Student: The target is a peptidoglycan-binding domain-containing protein from an unclassified Streptomyces.

Target sequence: MRIRTAAAAAMLALASAAGTMTMATPASAAVSCDSYSHFQLTNGGWAEVPTKGSETDNTNCVLGPGNQSVAVVALQNTLNYCYLAPANKTRLALDGDYGAKTKAAVLYAQQQSGAGQDGVFGPQTSSKMKWYGYAQGCAKR

Starting nanobody, numbered sequentially: DVQLQASGGGSVQAGGSLRLSCVASQNVDDFINMGWYRQVPGSQRERVALIWAGLKFYAGSVEGRFTISRDNAKNSIYLQMNNLKPEDSAVYYCRATLYDGYWGQGTQVTVSS

A model of the two together, with the target as the first chain:
């Protein structure tokens, strides 16, 4: 009788599915970037790079949807000059608000840089993308 | 290279006010960020105020007491510092985005109890 076995298995499967896989996302406790710092680029230019703390070397931080900070302004500035303008795409407002337009620009930069394409700015994206060095142009840090 | 020189420091009692001035050596476009930094000997330099693309940002320790402003006609930025506290005593510097690793001389602010 097919129905009896299906019902019992479904209940046991639901109970067992809950547990352990949960819960891999403690990594979501990654610290938000709250500022920017000046980094010298491989072409000799200097860029504003999101960091934890101002004028530190701590790039072990993230920016994502809902973040509102000067760190987002620094990211938007580089996205505009190194990714959007060269591709004839509409530039972001430098508003410090990580919204849908900023997320889409990060996705594009990740695609162009060979980084993970999740639309979340983090340490991998920071190390792989080019940064705006003003008169010196765009280069990696 | 744009160089900015801070001036207007001095001594004041707690609760007092000072206004710092910073004049650029050449014209600076509105898209270039400009900021005020301070440093106490033996400590890391702290950004206390920033203006970028018309947005203003402040360190939590000075928010509500300090105001950054910009006068493009004079190639200048200012820091109005009100309700000063002893912990605001530091050398104050101004910088623009065209950072070259050189900070130059700042202006001393001393707030006494």

Tutor: All structures and binding outcomes here are computed rather than measured.

Student: What do W52E and L55V do in the binder's CDR2?

Tutor: Predicted affinity decreases sharply. Trp52 originally lies against the target's strand residues Tyr36 and Glu48 and helix residues Val73, Ala74 and Asn77, while Leu55 meets its Asp95. The variant has no reliable pose. Glutamate probably suits that largely nonpolar patch poorly.

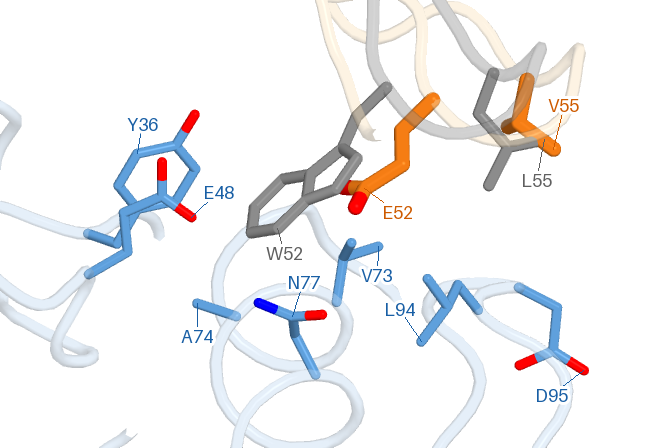
W52E and L55V near target Tyr36, Glu48, Val73 and Asp95, with old side chains gray, new ones orange and target residues blue. The close-ups each come from a single predicted structure, whose polar contacts are dashed; a bond that most other predictions lack is treated as absent in the text.

Student: And W52G, with L98F and D100T in CDR3?

Tutor: The predicted effect is strongly negative, again without a dependable pose. Binder Leu98 originally contacts target Tyr134, and Asp100 grazes target Trp46. Losing the whole Trp52 side chain is the likeliest cause.

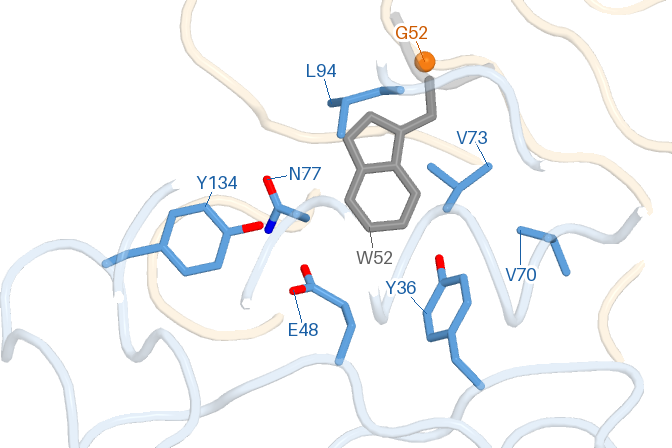
W52G laid onto the earlier design's pose, near target Tyr36, Glu48 and Val73.

Student: What about W52F, F57N and D100I?

Tutor: They rank far lower, and the binder cannot be placed with certainty. Phenylalanine is aromatic but smaller than tryptophan, while asparagine replaces the CDR2 ring covering target Val70 and Val73. Either could matter.

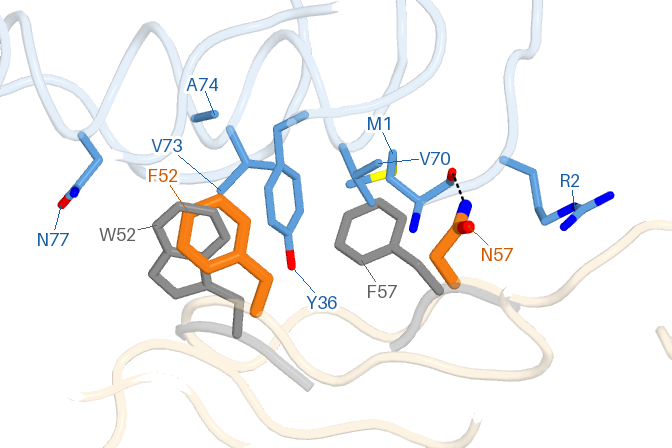
W52F and F57N near target Tyr36, Val70 and Val73.

Student: How do W52M and D100N fare?

Tutor: They are predicted to diminish binding greatly, leaving the pose unresolved. Since Asp100 is peripheral, I infer that flexible methionine cannot replace tryptophan's broad, flat surface.

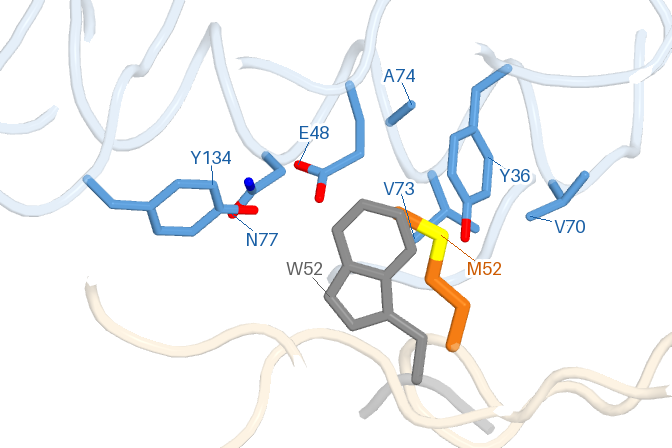
W52M near target Tyr36, Glu48 and Val73.

Student: What happens with L50M and F57I in CDR2?

Tutor: Predicted affinity decreases. Binder position 50 trades target Tyr36 for Val70, and Ile57 keeps Val70 but loses Val73. Leu55 also moves from target Asp95 to Val73. Shape seems to matter as well as hydrophobicity. The starting nanobody remains the best design so far.

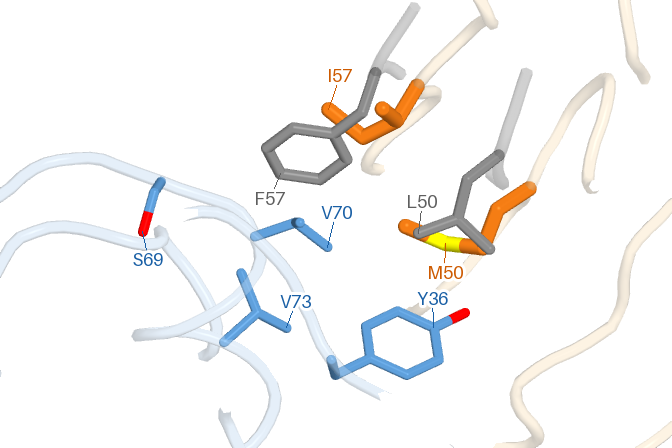
F57I and L50M near target Tyr36, Val70 and Val73.

Student: And D29E in CDR1 with G101Q in CDR3?

Tutor: This step ranks higher and becomes the best design so far. Where glycine made no lasting contact, Gln101 rests against target His38 and hydrogen-bonds to it. Binder Arg95 also gains a hydrogen bond to His38, and Ile32 meets target Tyr134. Position 29 stays off the interface, so glutamine is the likelier contributor.

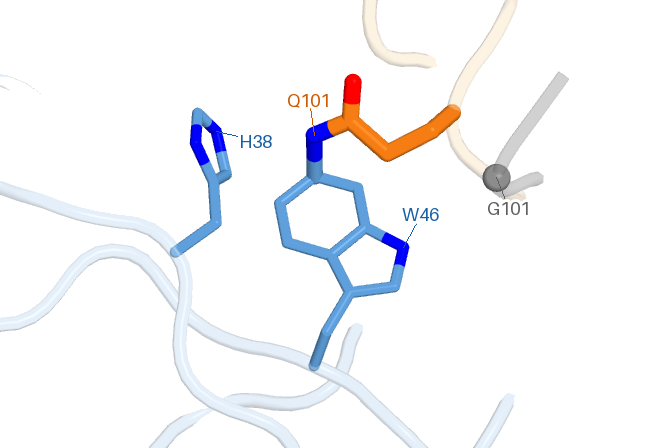
G101Q near target His38 and Trp46, with the old binder laid onto the new pose.

Student: What comes of I32L in CDR1 and L98R?

Tutor: Predicted affinity falls steeply. Binder position 32 still contacts target Tyr134, and 98 skims it as before, but Gln101 loses its hydrogen bond to target His38. These modest changes don't fully explain the drop.

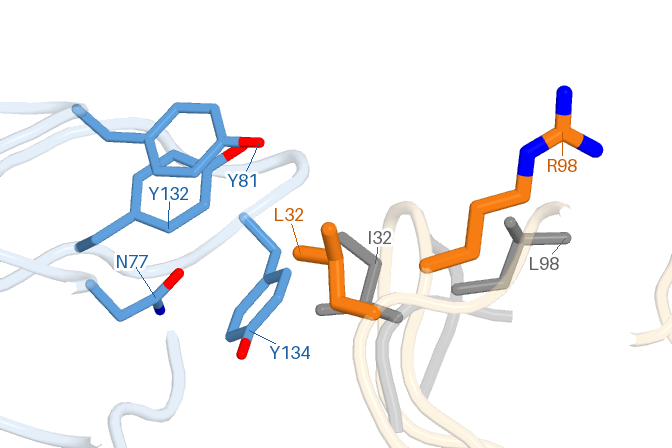
I32L and L98R near target Asn77, Tyr81 and Tyr134.

Student: How about L55F and L98I?

Tutor: The variant ranks much lower. Binder Phe55 leaves target Asp95 for Val70 and Val73, while Phe57 loses Val73, suggesting that the rings compete for the helix. Ile98 still only brushes target Tyr134, and Gln101's hydrogen bond disappears.

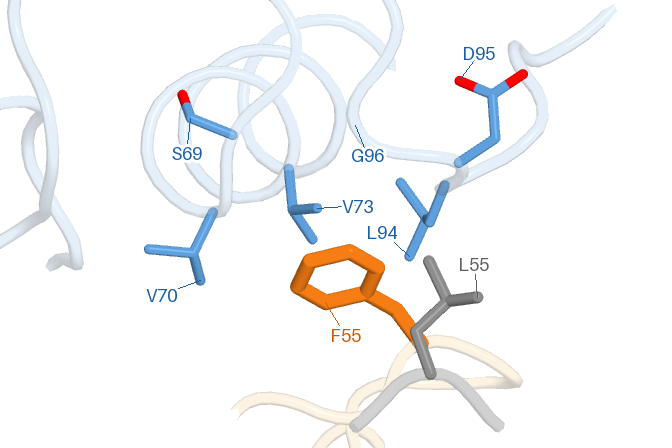
L55F near target Val70, Val73 and Asp95.

Student: What do M34I in CDR1 and Y99S in CDR3 do?

Tutor: They are predicted to boost binding, and both carry forward. The contacts don't show why. Binder position 34 has no stable target contact either way, serine grazes target Tyr134 and Ala135 as tyrosine did, and Gln101 actually loses its hydrogen bond.

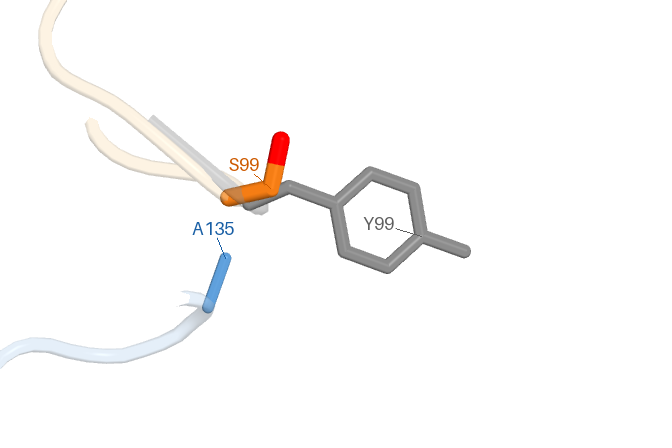
Y99S near target Ala135.

Student: And K56A in CDR2, with R95N and D100K in CDR3?

Tutor: Predicted affinity increases, giving a new best design so far. Binder Asn95 gives up arginine's contacts with target His38, but Gln101 regains its hydrogen bond there, and Ser99 forms a backbone-to-backbone hydrogen bond with target Ala135. Positions 56 and 100 stay clear of the target. Removing arginine may let CDR3 settle, though no mutation is tested alone.

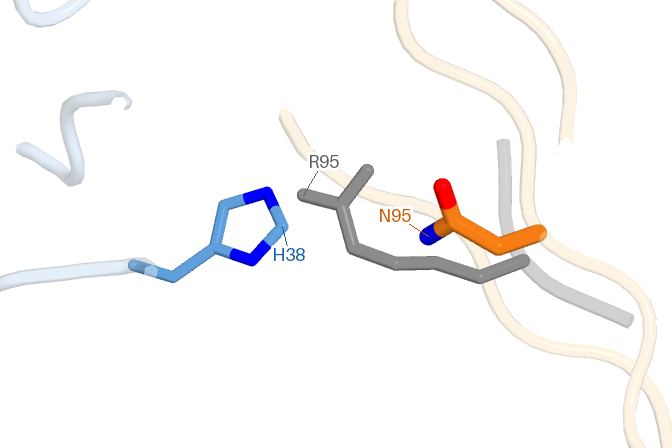
R95N near target His38.

Student: What about N33S in CDR1 with W52A?

Tutor: The predicted effect is heavily negative, and no trustworthy pose emerges. Binder Asn33 had hydrogen-bonded to target Glu48, which serine may be too short to reach. Alanine also removes the large ring, as in the earlier position 52 variants.

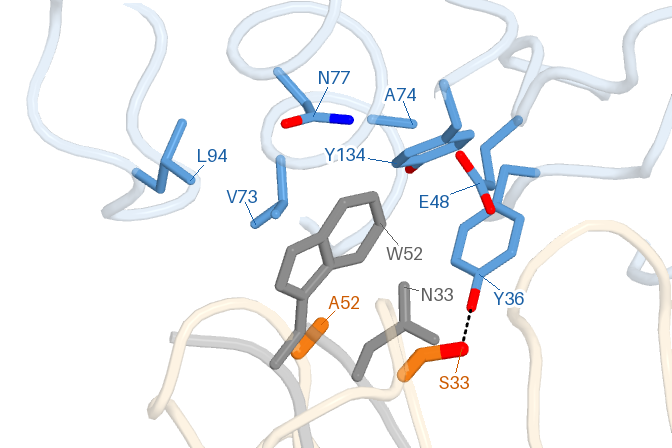
W52A and N33S near target Tyr36, Glu48 and Val73.

Student: How does L98V with Q101I compare?

Tutor: It ranks lower. Binder Val98, like leucine, makes only glancing contact with target Tyr134. Ile101 lies against target His38 and Trp46, but its side chain cannot hydrogen-bond, and the added nonpolar contact apparently doesn't compensate.

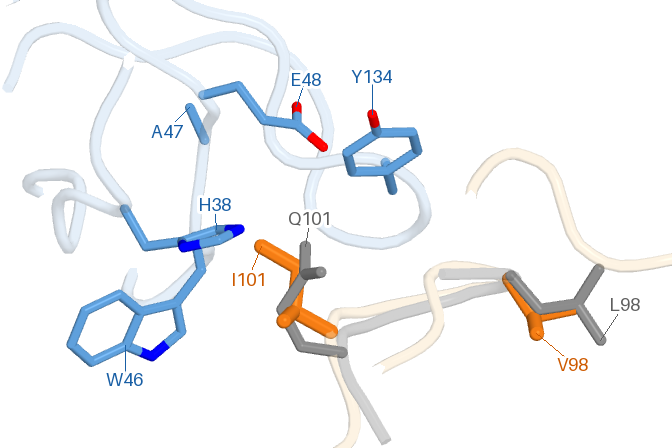
Q101I and L98V near target His38, Trp46 and Tyr134.

Student: And L55I with F57T?

Tutor: They are predicted to diminish binding severely, with no credible pose. Binder Leu55 had met target Asp95, and Phe57 had covered target Val70 and Val73. Small, polar threonine probably covers those valines poorly, though isoleucine's different branching may also contribute.

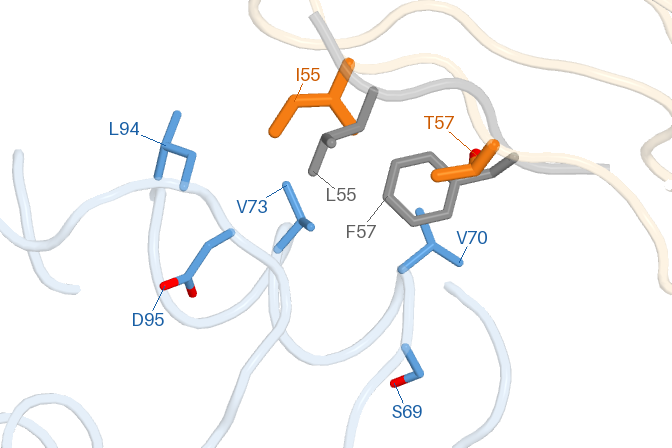
F57T and L55I near target Val70, Val73 and Asp95.

Student: What is the result of N95R and Q101Y?

Tutor: Predicted affinity decreases greatly, despite new contacts. Binder Arg95 hydrogen-bonds to target His38 and forms a salt bridge with Glu55. Tyr101 touches His38 without glutamine's hydrogen bond, bonding instead to target Glu48 and the Trp46 backbone. Meanwhile binder Asn33 loses its bond to Glu48, and framework Arg47 rests less closely on target Ser54. The bulky pair may disturb better interactions than it adds.

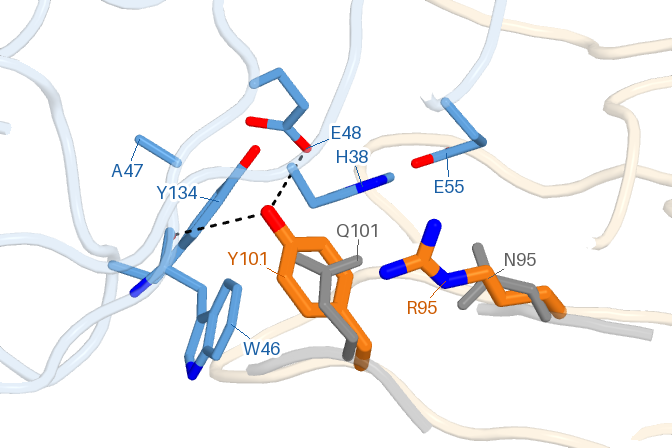
Q101Y and N95R near target His38, Trp46, Glu48 and Glu55.

Student: What about S99D and Q101G?

Tutor: That step ranks far lower. Binder Asp99 keeps the backbone bond to target Ala135, but Gly101 loses contact with target His38. This fits a useful role for glutamine, although aspartate's charge could also be costly.

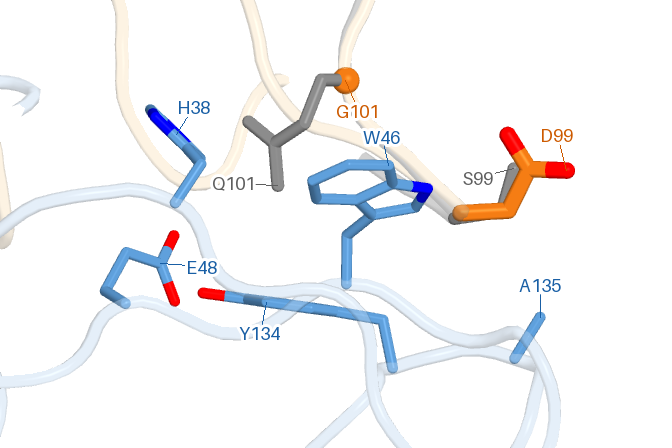
S99D and Q101G near target His38 and Ala135.

Student: And N33L with S99N?

Tutor: The predicted effect is negative and large. Binder Leu33 cannot keep asparagine's hydrogen bond to target Glu48, and only brushes it, Tyr36 and Tyr134. Asn99 loses the backbone bond to target Ala135. Both losses plausibly count.

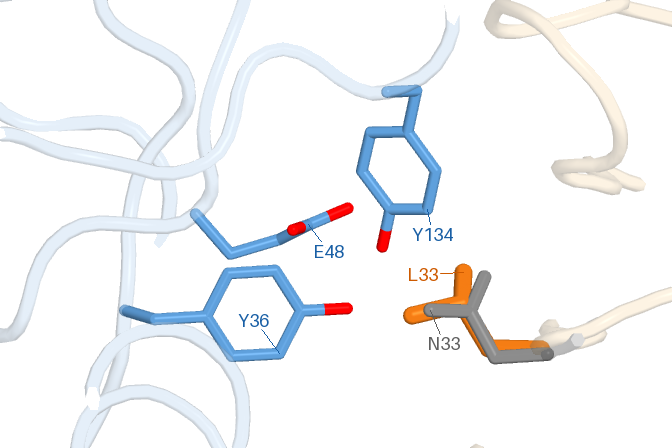
N33L near target Tyr36, Glu48 and Tyr134.

Student: What do I32L and L50G do?

Tutor: Predicted affinity drops markedly, and the binder shifts. Its position 32 loses target Tyr134, 50 loses Tyr36, Phe57 loses Val73, and Ser99 loses its bond to Ala135. Leu32 kept its contact in the earlier variant, so a gap left by glycine may drive the movement.

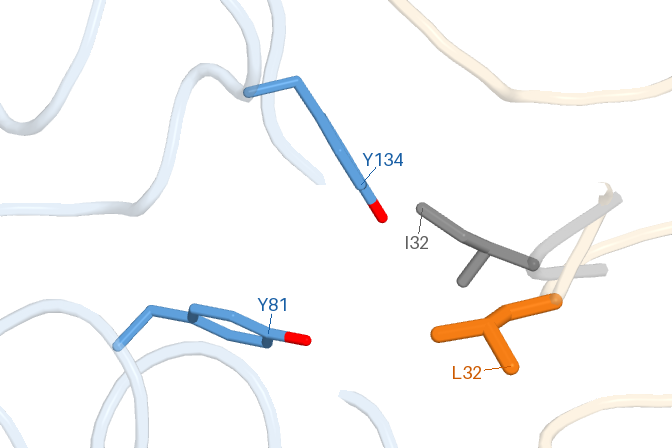
I32L near target Tyr81 and Tyr134.

Student: Which design is best overall?

Tutor: The one carrying D29E, M34I, K56A, R95N, Y99S, D100K and G101Q. It ranks far higher than the start, and its interface is confidently predicted.

Final sequence: DVQLQASGGGSVQAGGSLRLSCVASQNVEDFINIGWYRQVPGSQRERVALIWAGLAFYAGSVEGRFTISRDNAKNSIYLQMNNLKPEDSAVYYCNATLSKQYWGQGTQVTVSS

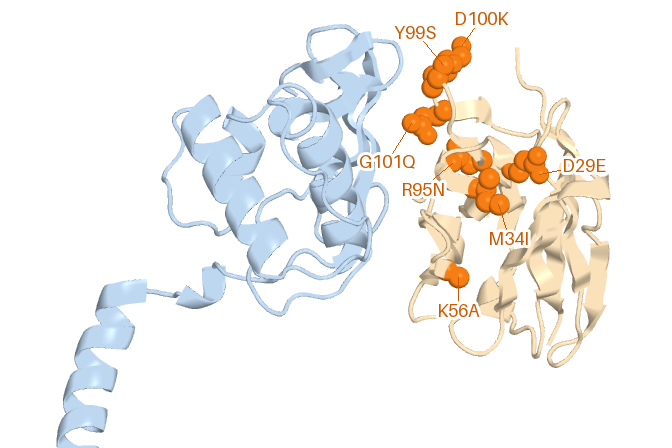
The final complex, with the target pale blue, the binder pale orange and side chains that differ from the start as orange spheres.

Student: So what does this target want from a binder?

Tutor: The predictions favor a hydrophobic CDR2: broad Trp52 between the target's strands and helix, aromatic Phe57 over its Val70 and Val73, Leu50 on its Tyr36, and Ala53 and Leu55 on its Leu94 and Asp95. Binder Ile32 and Thr97 lie against target Tyr134.

Around these, they favor well-placed polar groups: binder Asn33 bonding to target Glu48, Gln101 to His38, and the backbone of small Ser99 to Ala135. In the framework, whose contacts go untested by mutation, Arg47 hydrogen-bonds to target Ser35, Tyr36 and Ser54 and pairs with Glu55, which binder Tyr37 also touches.

They disfavor replacing Trp52 or Phe57, stripping the side chain from 50, enlarging 55, putting nonpolar residues at 33 or 101, and combining bulky residues at 95 and 101. Every step changes several residues, so these individual preferences remain inferences.